Target, a VRR-NUC domain-containing protein from Paracoccaceae: MKERTIQNKILIALSKEYAGRSIWWTNDTGVAKSMDGKRTISFGLKGSPDILGCLGGRFIGIEVKTESGKQREAQAKFQKAFERAGGVYIIARSVEDALSAVRTIASA

Starting nanobody, numbered sequentially along the chain: DVQLVESGGGLVQPGGSLRLSCAASGRSISDYAMGWFRQAPGKEREFVVAINNNGDTDDAVSLEGRFTISRDNAKNTVYLQINSLRPEDTAVYYCASTLITSARGAFREELYHYWGQGTLVTVSS

Predicted structure:
């Protein structure tokens, strides 16, 4: 299953299960060319997770990976900073990963 | 789902050392934060040490660094090295895992999804 498809399914599932007490969105990061093609433009925070959300006042980041994907150094650096700031970080390879982790956070 | 099985417990003398193992199956531990907890007779289960997916560790201050966690993702196994054993270290030791990867806050047992059955360590008085 492609990474983007997993991201969308996670977003839908979390928004449905926690309707009325959460907000979730996809967090896009990347590199693009300027309109004239002469410059490289970076957007978003490098290494930040694919999904961000707020549930019961908790800021949650979800890094989505395919079966063989490994965490990159920029992602590990962001994770450490995010957690130091009080955020909750999750690495998910499936919708079930994300749901089980968020359910634990919601009940804790 | 991951299944966790602890081993390596037994009877040891004070001042001795012991290495506990936690073998995981069903899924790679590479995505998990892993923790060790213990429960002495008649007491609540307490946090010992944890290691996140990136190798950062957090340990209970009261244990004075005598407990060291390590992970071997290739063997799908987590270890607990216990040094300078004392009679008060007598407890059932539990391995646990969570998809919540923060080492900070890892002392809270309610954040762990999967638990082993435990292995008994007895330190002679």
């Amino acid at each position: 299953m492609k990474e983007r498809t997993i991201q969308n399914k996670i977003l839908i599932a979390l928004s449905k299960e926690y309707a009325g007490r959460s907000i979730w969105w996809t967090n896009d990061t990347g590199v693009a060319k300027s309109m004239d093609g002469k410059r490289t433009i970076s957007f978003g925070l490098k290494g930040s997770p694919d999904i961000l959300g707020c549930l019961g006042g908790r800021f949650i980041g979800i890094e989505v990976k395919t079966e063989s994907g490994k965490q990159r150094e920029a992602q590990a650096k962001f994770q450490k900073a995010f957690e130091r700031a009080g955020g909750v970080y999750i690495i998910a390879r499936s919708v079930e990963d994300a749901l089980s982790a968020v359910r634990t956070i919601a009940s804790a | 789902d991951v299944q966790l099985v602890e081993s390596g417990g037994g009877l040891v003398q004070p001042g001795g050392s012991l290495r506990l193992s936690c073998a995981a199956s069903g899924r790679s531990i590479s995505d998990y934060a892993m923790g060790w907890f213990r429960q002495a007779p008649g007491k609540e289960r307490e946090f010992v040490v944890a290691i996140n997916n990136n190798g950062d560790t957090d340990d209970a201050v009261s244990l004075e660094g005598r407990f060291t966690i390590s992970r071997d993702n290739a063997k799908n196994t987590v270890y607990l090295q216990i040094n300078s054993l004392r009679p008060e270290d007598t407890a059932v030791y539990y391995c646990a895992s969570t998809l919540i990867t923060s080492a900070r806050g890892a002392f809270r047992e309610e954040l762990y999804h999967y638990w082993g059955q435990g292995t008994l360590v007895t330190v002679s008085s």

Every structure and binding outcome here was predicted by computation, and none was measured.

The first step was N52F/R104L/L111T, following which the target was predicted to be bound far worse than by the starting nanobody. The binder's Asn52 in CDR2 and Arg104 in CDR3 had grazed target Glu83, while Leu111 in CDR3 lay beside target Thr104 and Ala108. The variant could not be placed reliably, and such light contacts did not explain so large a loss. The starting sequence remained the working design.

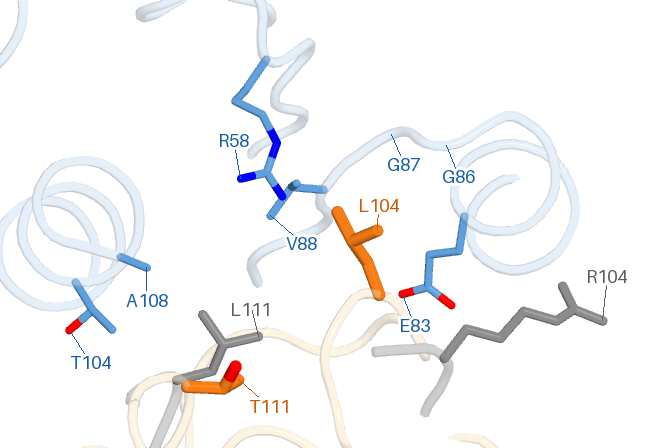
R104L and L111T laid onto the earlier design's pose near target Glu83, Thr104 and Ala108, with old side chains gray, new ones orange and target residues blue. Here and below, any dashes link polar atoms that lie close in one sampled model; the description keeps to bonds found in a majority of the models.

As for N52H/I100D/H113Q, this variant was modelled to bind far more loosely. In CDR3, Ile100 had rested against target Ala101, Thr104 and Ile105, and His113 had hydrogen-bonded to that same threonine. No dependable complex emerged. Putting a carboxylate against a largely nonpolar helix face was a plausible cause, although the three replacements were not separated.

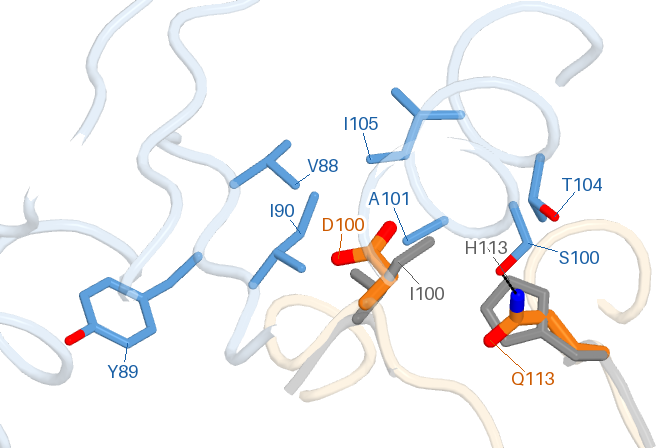
I100D and H113Q beside target Ala101, Thr104 and Ile105.

With the working design as the baseline, D56E/L99I/L111I sharply lowered predicted affinity. Asp56 in CDR2 had formed a salt bridge with target Lys80, and Leu99 in CDR3 had leaned on target Asp97. Each replacement preserved charge or hydrophobicity, yet the binding arrangement became uncertain, suggesting that side-chain length or branching mattered somewhere among them.

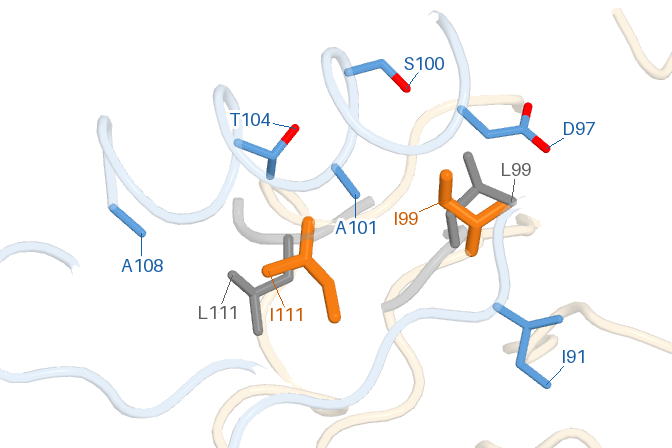
L99I and L111I near target Asp97, Ala101, Thor104 and Ala108.

The thing to know about R27I/N52K/I100A was that it greatly weakened the predicted interaction. It removed the CDR1 arginine that had paired with target Asp97, placed a lysine at binder position 52, and cut the binder's Ile100 back to a methyl group. Lost charge pairing and lost hydrophobic bulk could both have contributed, but there was no trustworthy complex to inspect.

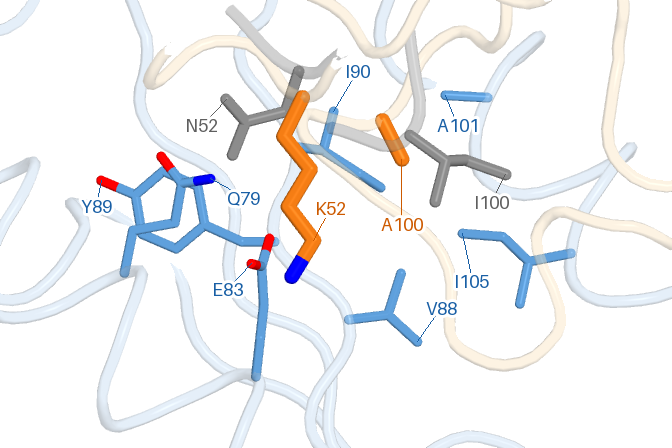
I100A and N52K with target Gln79, Glu83, Ala101 and Ile105.

Following D31E/N53H/N54L, the target was expected to be bound far worse than by the working design. Asp31 in CDR1 had made a salt bridge with target Arg93. In CDR2, Asn53 had hydrogen-bonded to target Gln71 and Gln79, while Asn54 only brushed the surface. The variant found no settled position, perhaps because a longer acid or a bulkier ring disturbed those polar contacts.

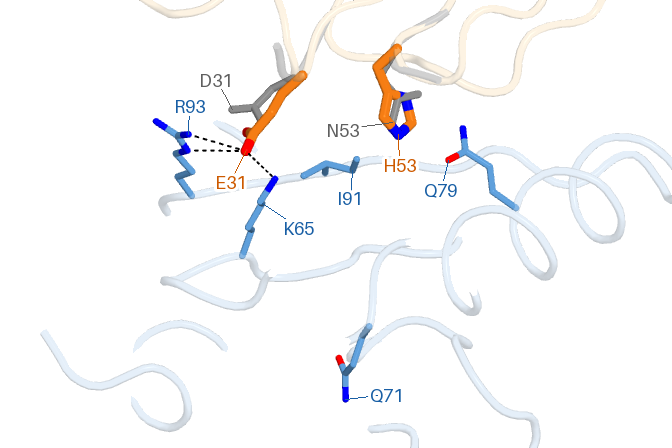
N53H and D31E among target Gln71, Gln79, Ile91 and Arg93.

With E110S alone, the binder was predicted to hold the target about as tightly as before. Glu110 in CDR3 had lain against target Ala108, the end of the chain, whereas serine merely skimmed target Thr104. This peripheral contact appeared to matter little, and the replacement was not kept.

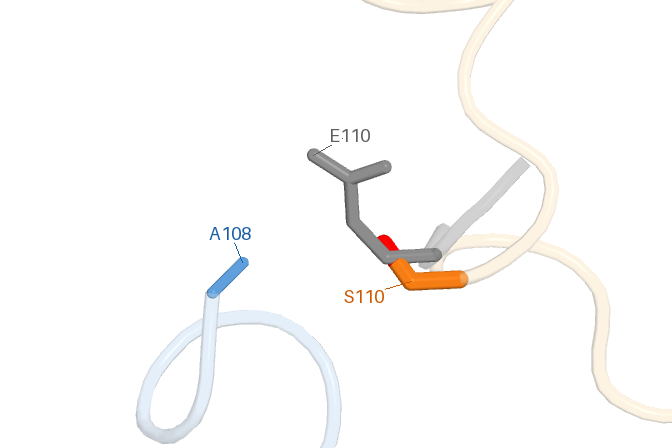
E110S next to target Ala108.

Against the same baseline, S102G left computed affinity roughly unchanged and was set aside. Ser102 in CDR3 had sat against target Glu83 and hydrogen-bonded to it through the binder's backbone. Glycine made only glancing contact with target Glu83, Gly87 and Tyr89, so the serine's contribution seemed modest.

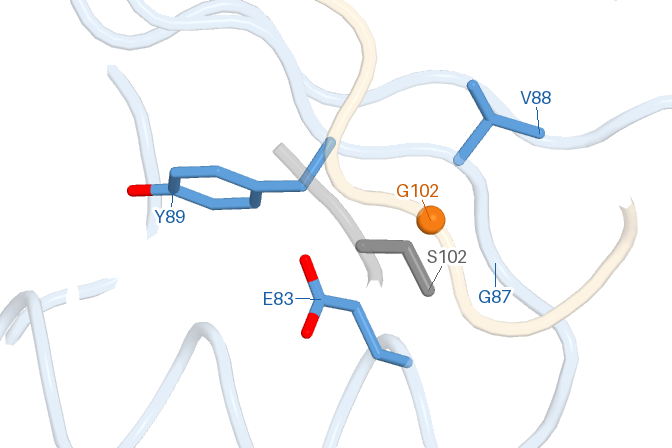
S102G near target Glu83, Gly87 and Tyr89.

The main point about S30D/N54L was that it strengthened the predicted interaction. Where the binder's Asn54 had hardly engaged, leucine settled onto target Ala76, Gln79 and Lys80. The alanine methyl and the aliphatic stems of the other two offered a suitable surface for a nonpolar side chain. Asp30 in CDR1 had no lasting contact, although neighbouring Asp31 gained one with target Ile91. Leucine looked the likelier contributor but was not tested alone, and both replacements entered the working design.

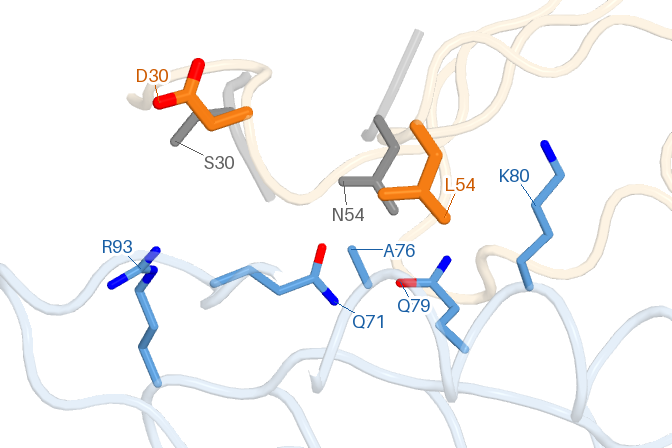
N54L and S30D with target Ala76, Gln79, Lys80 and Arg93.

After D31W/N52Y/S102N, predicted binding was far worse than for the new working design. The binder's Asp31 had been paired with target Arg93, and its Asn52 had by now joined the Ser102 backbone in hydrogen-bonding to target Glu83. Two large aromatic rings may have crowded these polar sites, though the variant's placement was too uncertain to confirm it.

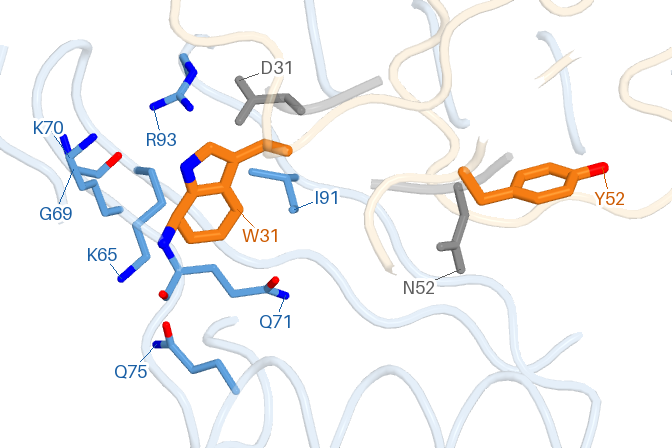
D31W and N52Y with target Lys70, Gln71, Ile91 and Arg93.

In the case of D56Y/S102R, the binder was modelled to hold the target more loosely. Its Tyr56 traded the salt bridge with target Lys80 for a hydrogen bond and packing. Its Arg102 lost the backbone bond to target Glu83 and brought a positive charge close to target Arg58. Binder Asp31 also stopped packing against target Arg93. Either the repulsion or the lost attractions could have accounted for the decline.

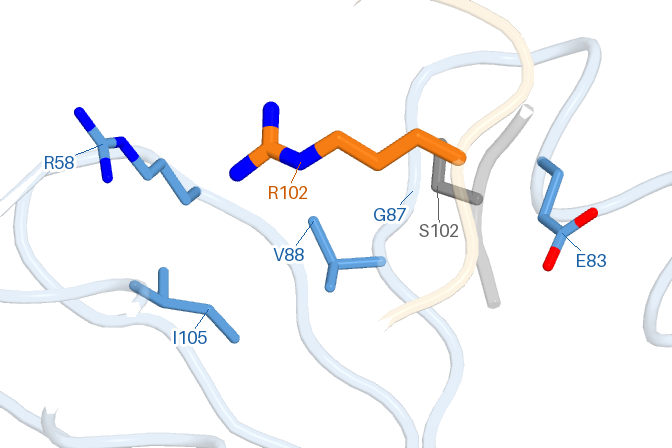
S102R near target Arg58, Glu83 and Val88.

Relative to the working design, S102K kept predicted affinity near baseline and was not adopted at this step. Lysine gave up the serine's packing against target Glu83 but preserved the backbone hydrogen bond, without arginine's close approach to target Arg58. A positive charge as such therefore seemed acceptable here.

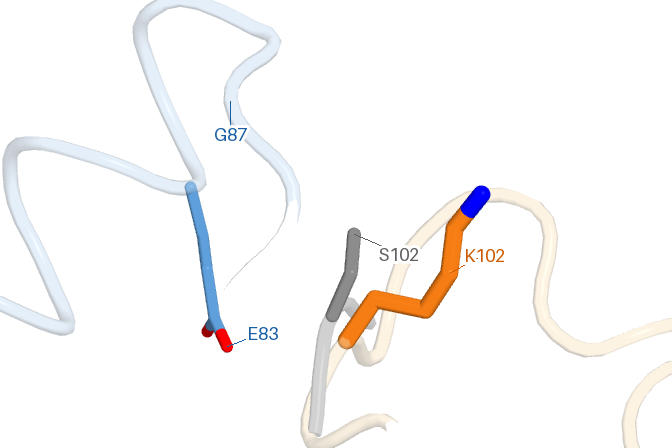
S102K beside target Glu83 and Gly87.

What mattered about L99P was that it weakened the computed interaction. Leucine had pressed against target Asp97, while proline only grazed target Tyr89, Ile90, Ile91 and Ala101. Binder His113 gained contact with target Ser100, but binder Asp31 lost its packing against target Arg93. In this setting, proline apparently surrendered the leucine's contact without establishing a firm one of its own.

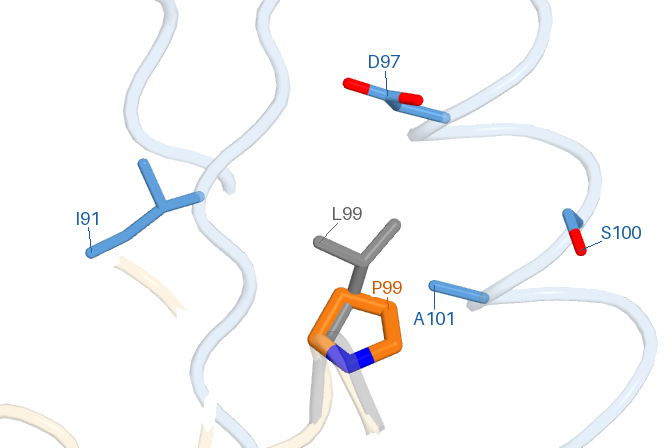
L99P among target Ile91, Asp97, Ser100 and Ala101.

Following L99T/L111I, the target was predicted to be bound far worse. The two binder leucines had rested on target Asp97 and Thr104 respectively, and without them no reliable complex was obtained. As in the third step, both positions received side chains branched next to the backbone, which may have distorted CDR3. The responsible position remained unknown.

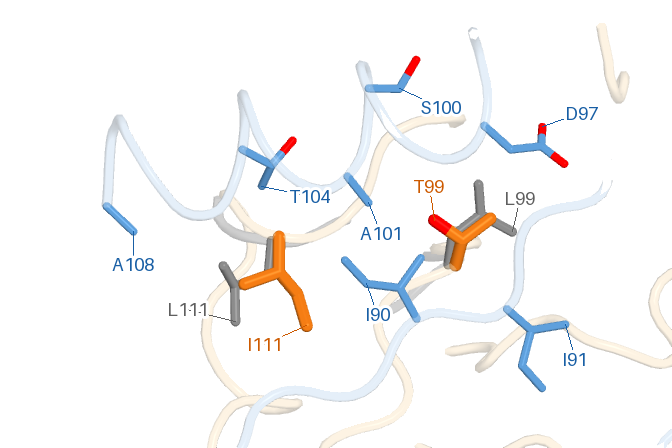
L99T and L111I with target Ile91, Asp97, Thr104 and Ala108.

As for D31T, it made the binder hold the target more tightly in the prediction. Threonine stayed against target Ile91 but gave up the salt bridge to target Arg93, which binder Asp30 took over. The binder's Arg27 also gained a salt bridge with target Glu67, and its Thr101 closed onto target Ile91. A small neutral residue with a methyl group probably suited the isoleucine better, while leaving the adjacent acid free to pair with the arginine. The working design took on D31T.

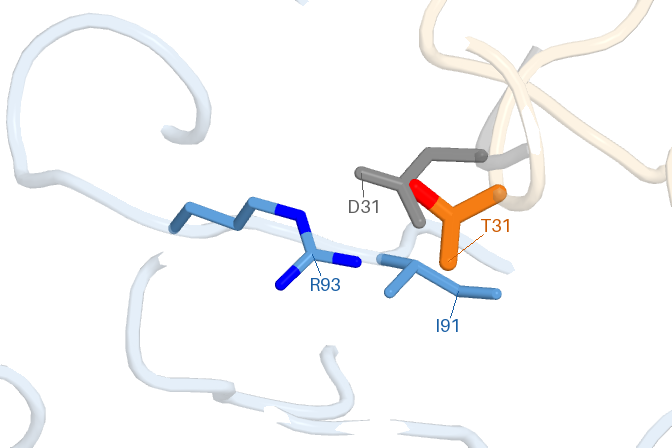
D31T beside target Ile91 and Arg93.

With that design as the baseline, S102K/E110S/H113L raised predicted affinity. The binder's His113 had hydrogen-bonded to target Thr104 and the backbone of target Ser100, and leucine instead packed against both. Binder Lys102 kept the backbone bond to target Glu83, Ser110 stayed marginal, and Ile100 shifted its contacts from target Thr104 toward target Val88 and Ile90. The first two replacements had each been neutral in earlier backgrounds, which pointed toward the leucine without proving it. All three were carried forward.

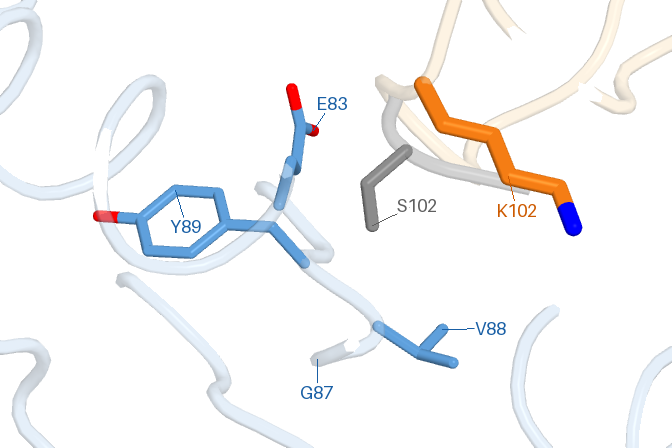
S102K with target Glu83, Gly87, Val88 and Tyr89.

The thing to know about L99P/A103V/F107Y was that it greatly strengthened the predicted interaction, and all three joined the working design. This time Pro99 of the binder lay against target Asp97 and made a backbone-to-backbone hydrogen bond with target Ile91. In CDR1, Thr31 gained a hydrogen bond to target Arg93, and Tyr32 gained both a hydrogen bond and packing with target Asp97, while the binder's Ile100 and Leu113 shed some contacts.

Val103 and Tyr107 in CDR3, like their predecessors, made no sustained contact with the target. Since proline alone had fared worse earlier, these two or the replacements adopted in between may have helped the loop take a shape that accommodated it.

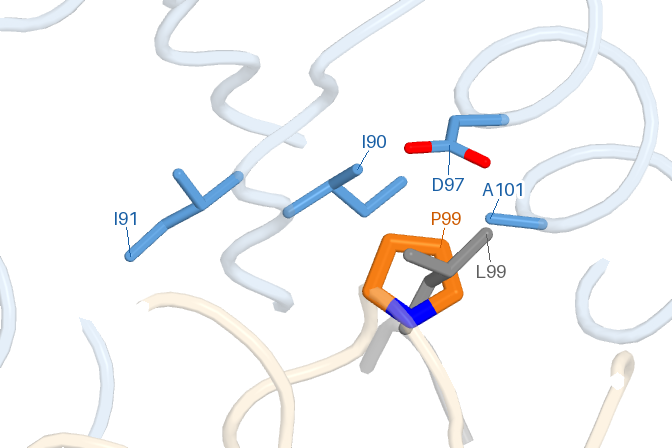
L99P among target Ile90, Ile91, Asp97 and Ala101.

After Y32I/P99E, the target was expected to be bound far worse than by the working design. The binder's Ile32 lost the tyrosine's hold on target Asp97. Its Glu99 kept the backbone bond to target Ile91 but set a negative charge beside that aspartate. The salt bridges from binder Arg27 to target Glu67 and from binder Asp30 to target Lys70 and Arg93 disappeared, although binder Asp56 regained target Lys80. The disturbance seemed to have spread across CDR1.

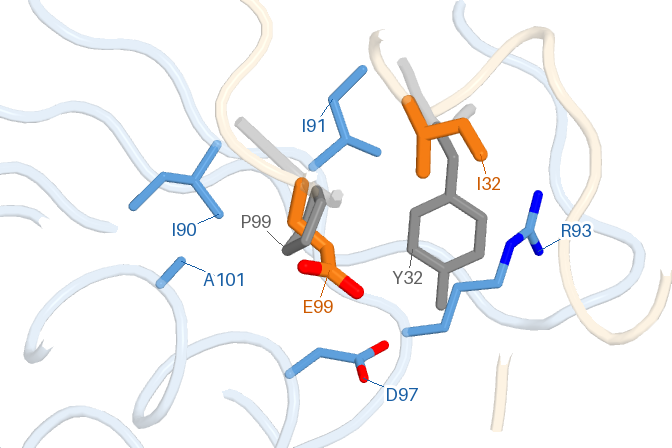
P99E and Y32I near target Ile91, Arg93 and Asp97.

With Y32E/N53L/L113D, the binder was modelled to hold the target far more loosely. Acids replaced the tyrosine bonded to target Asp97 and the leucine resting on target Ser100, while binder position 53 lost the amide that engaged target Gln71 and Gln79. No convincing complex formed. Repulsion near the target's aspartate and missing hydrogen bonds were both reasonable explanations.

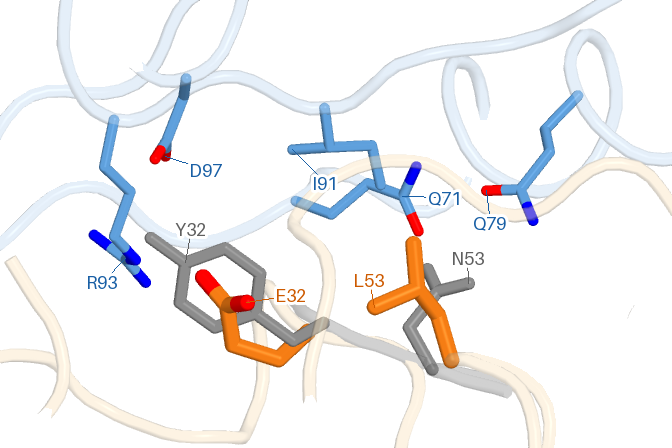
N53L and Y32E laid onto the earlier design's pose near target Gln71, Gln79 and Asp97.

Compared with the working design, D30S/Y32L/A33S steeply lowered predicted affinity. In CDR1, Ser30 only brushed target Ser68, where aspartate had bridged target Lys70 and Arg93, and Leu32 failed to engage target Asp97. Binder position 33 had no regular contact before or after. The binder's Arg27 also lost target Glu67, and new packing between its Asn53 and target Ile91 evidently did not compensate.

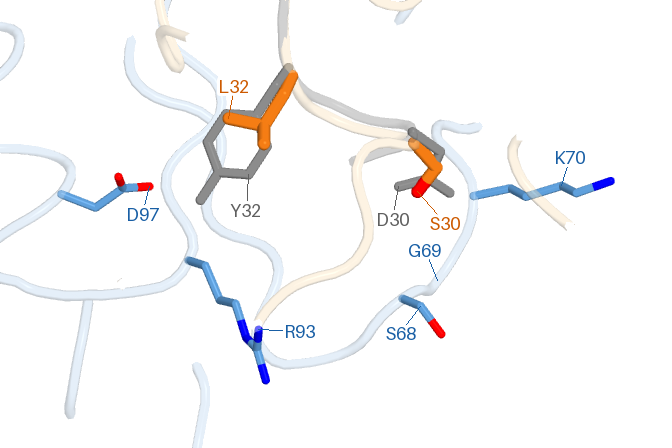
D30S and Y32L with target Ser68, Lys70, Arg93 and Asp97.

The best design came from the sixteenth step, carried S30D/D31T/N54L/L99P/S102K/A103V/F107Y/E110S/H113L, and was predicted to bind far better than the start, with a confidently modelled interface: DVQLVESGGGLVQPGGSLRLSCAASGRSIDTYAMGWFRQAPGKEREFVVAINNLGDTDDAVSLEGRFTISRDNAKNTVYLQINSLRPEDTAVYYCASTPITKVRGAYRESLYLYWGQGTLVTVSS

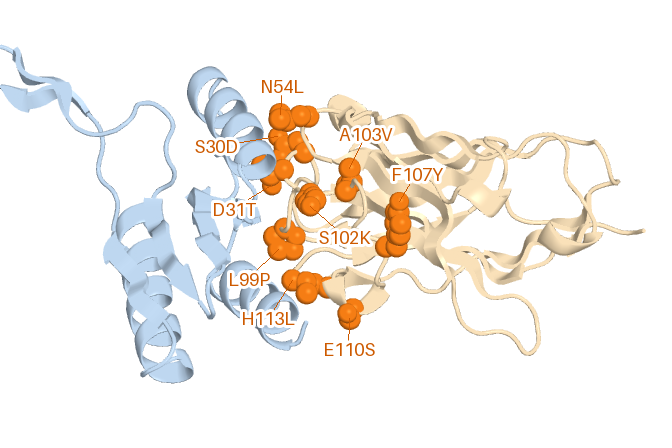
The whole final complex, with the target pale blue, the binder pale orange and side chains that differ from the start as orange spheres.

Overall, the predictions favored a CDR3 that paired its backbone with the target's strand, Pro99 with target Ile91 and Thr101 with target Tyr89. That threonine, never replaced, also hydrogen-bonded to target Gln79 and Glu83, whereas the proline was favored only in the later background. Hydrophobic side chains covered the adjoining helix, with binder Ile100 on target Ala101 and Ile105, and binder Leu113 on target Ser100. In CDR2, the preferred pairing was an amide at 53 for target Gln71 and Gln79 and a leucine at 54 for the surface around target Ala76.

In CDR1, the predictions favored complementary charges, Arg27 for target Glu67 and Asp97 and Asp30 for target Lys70 and Arg93, alongside a small neutral Thr31. The binder's Tyr32 and, from CDR3, Tyr114 both hydrogen-bonded to target Asp97. Binder positions 102 and 110 allowed some latitude. The changes to avoid, judged mostly from combined replacements, were acids at binder positions 32, 99, 100 and 113, an aliphatic residue at 32, loss of the charges at 27 and 30 or the amide at 53, bulkier residues at 31 and 52, a small residue at 100, arginine at 102, and branching next to the backbone at both 99 and 111.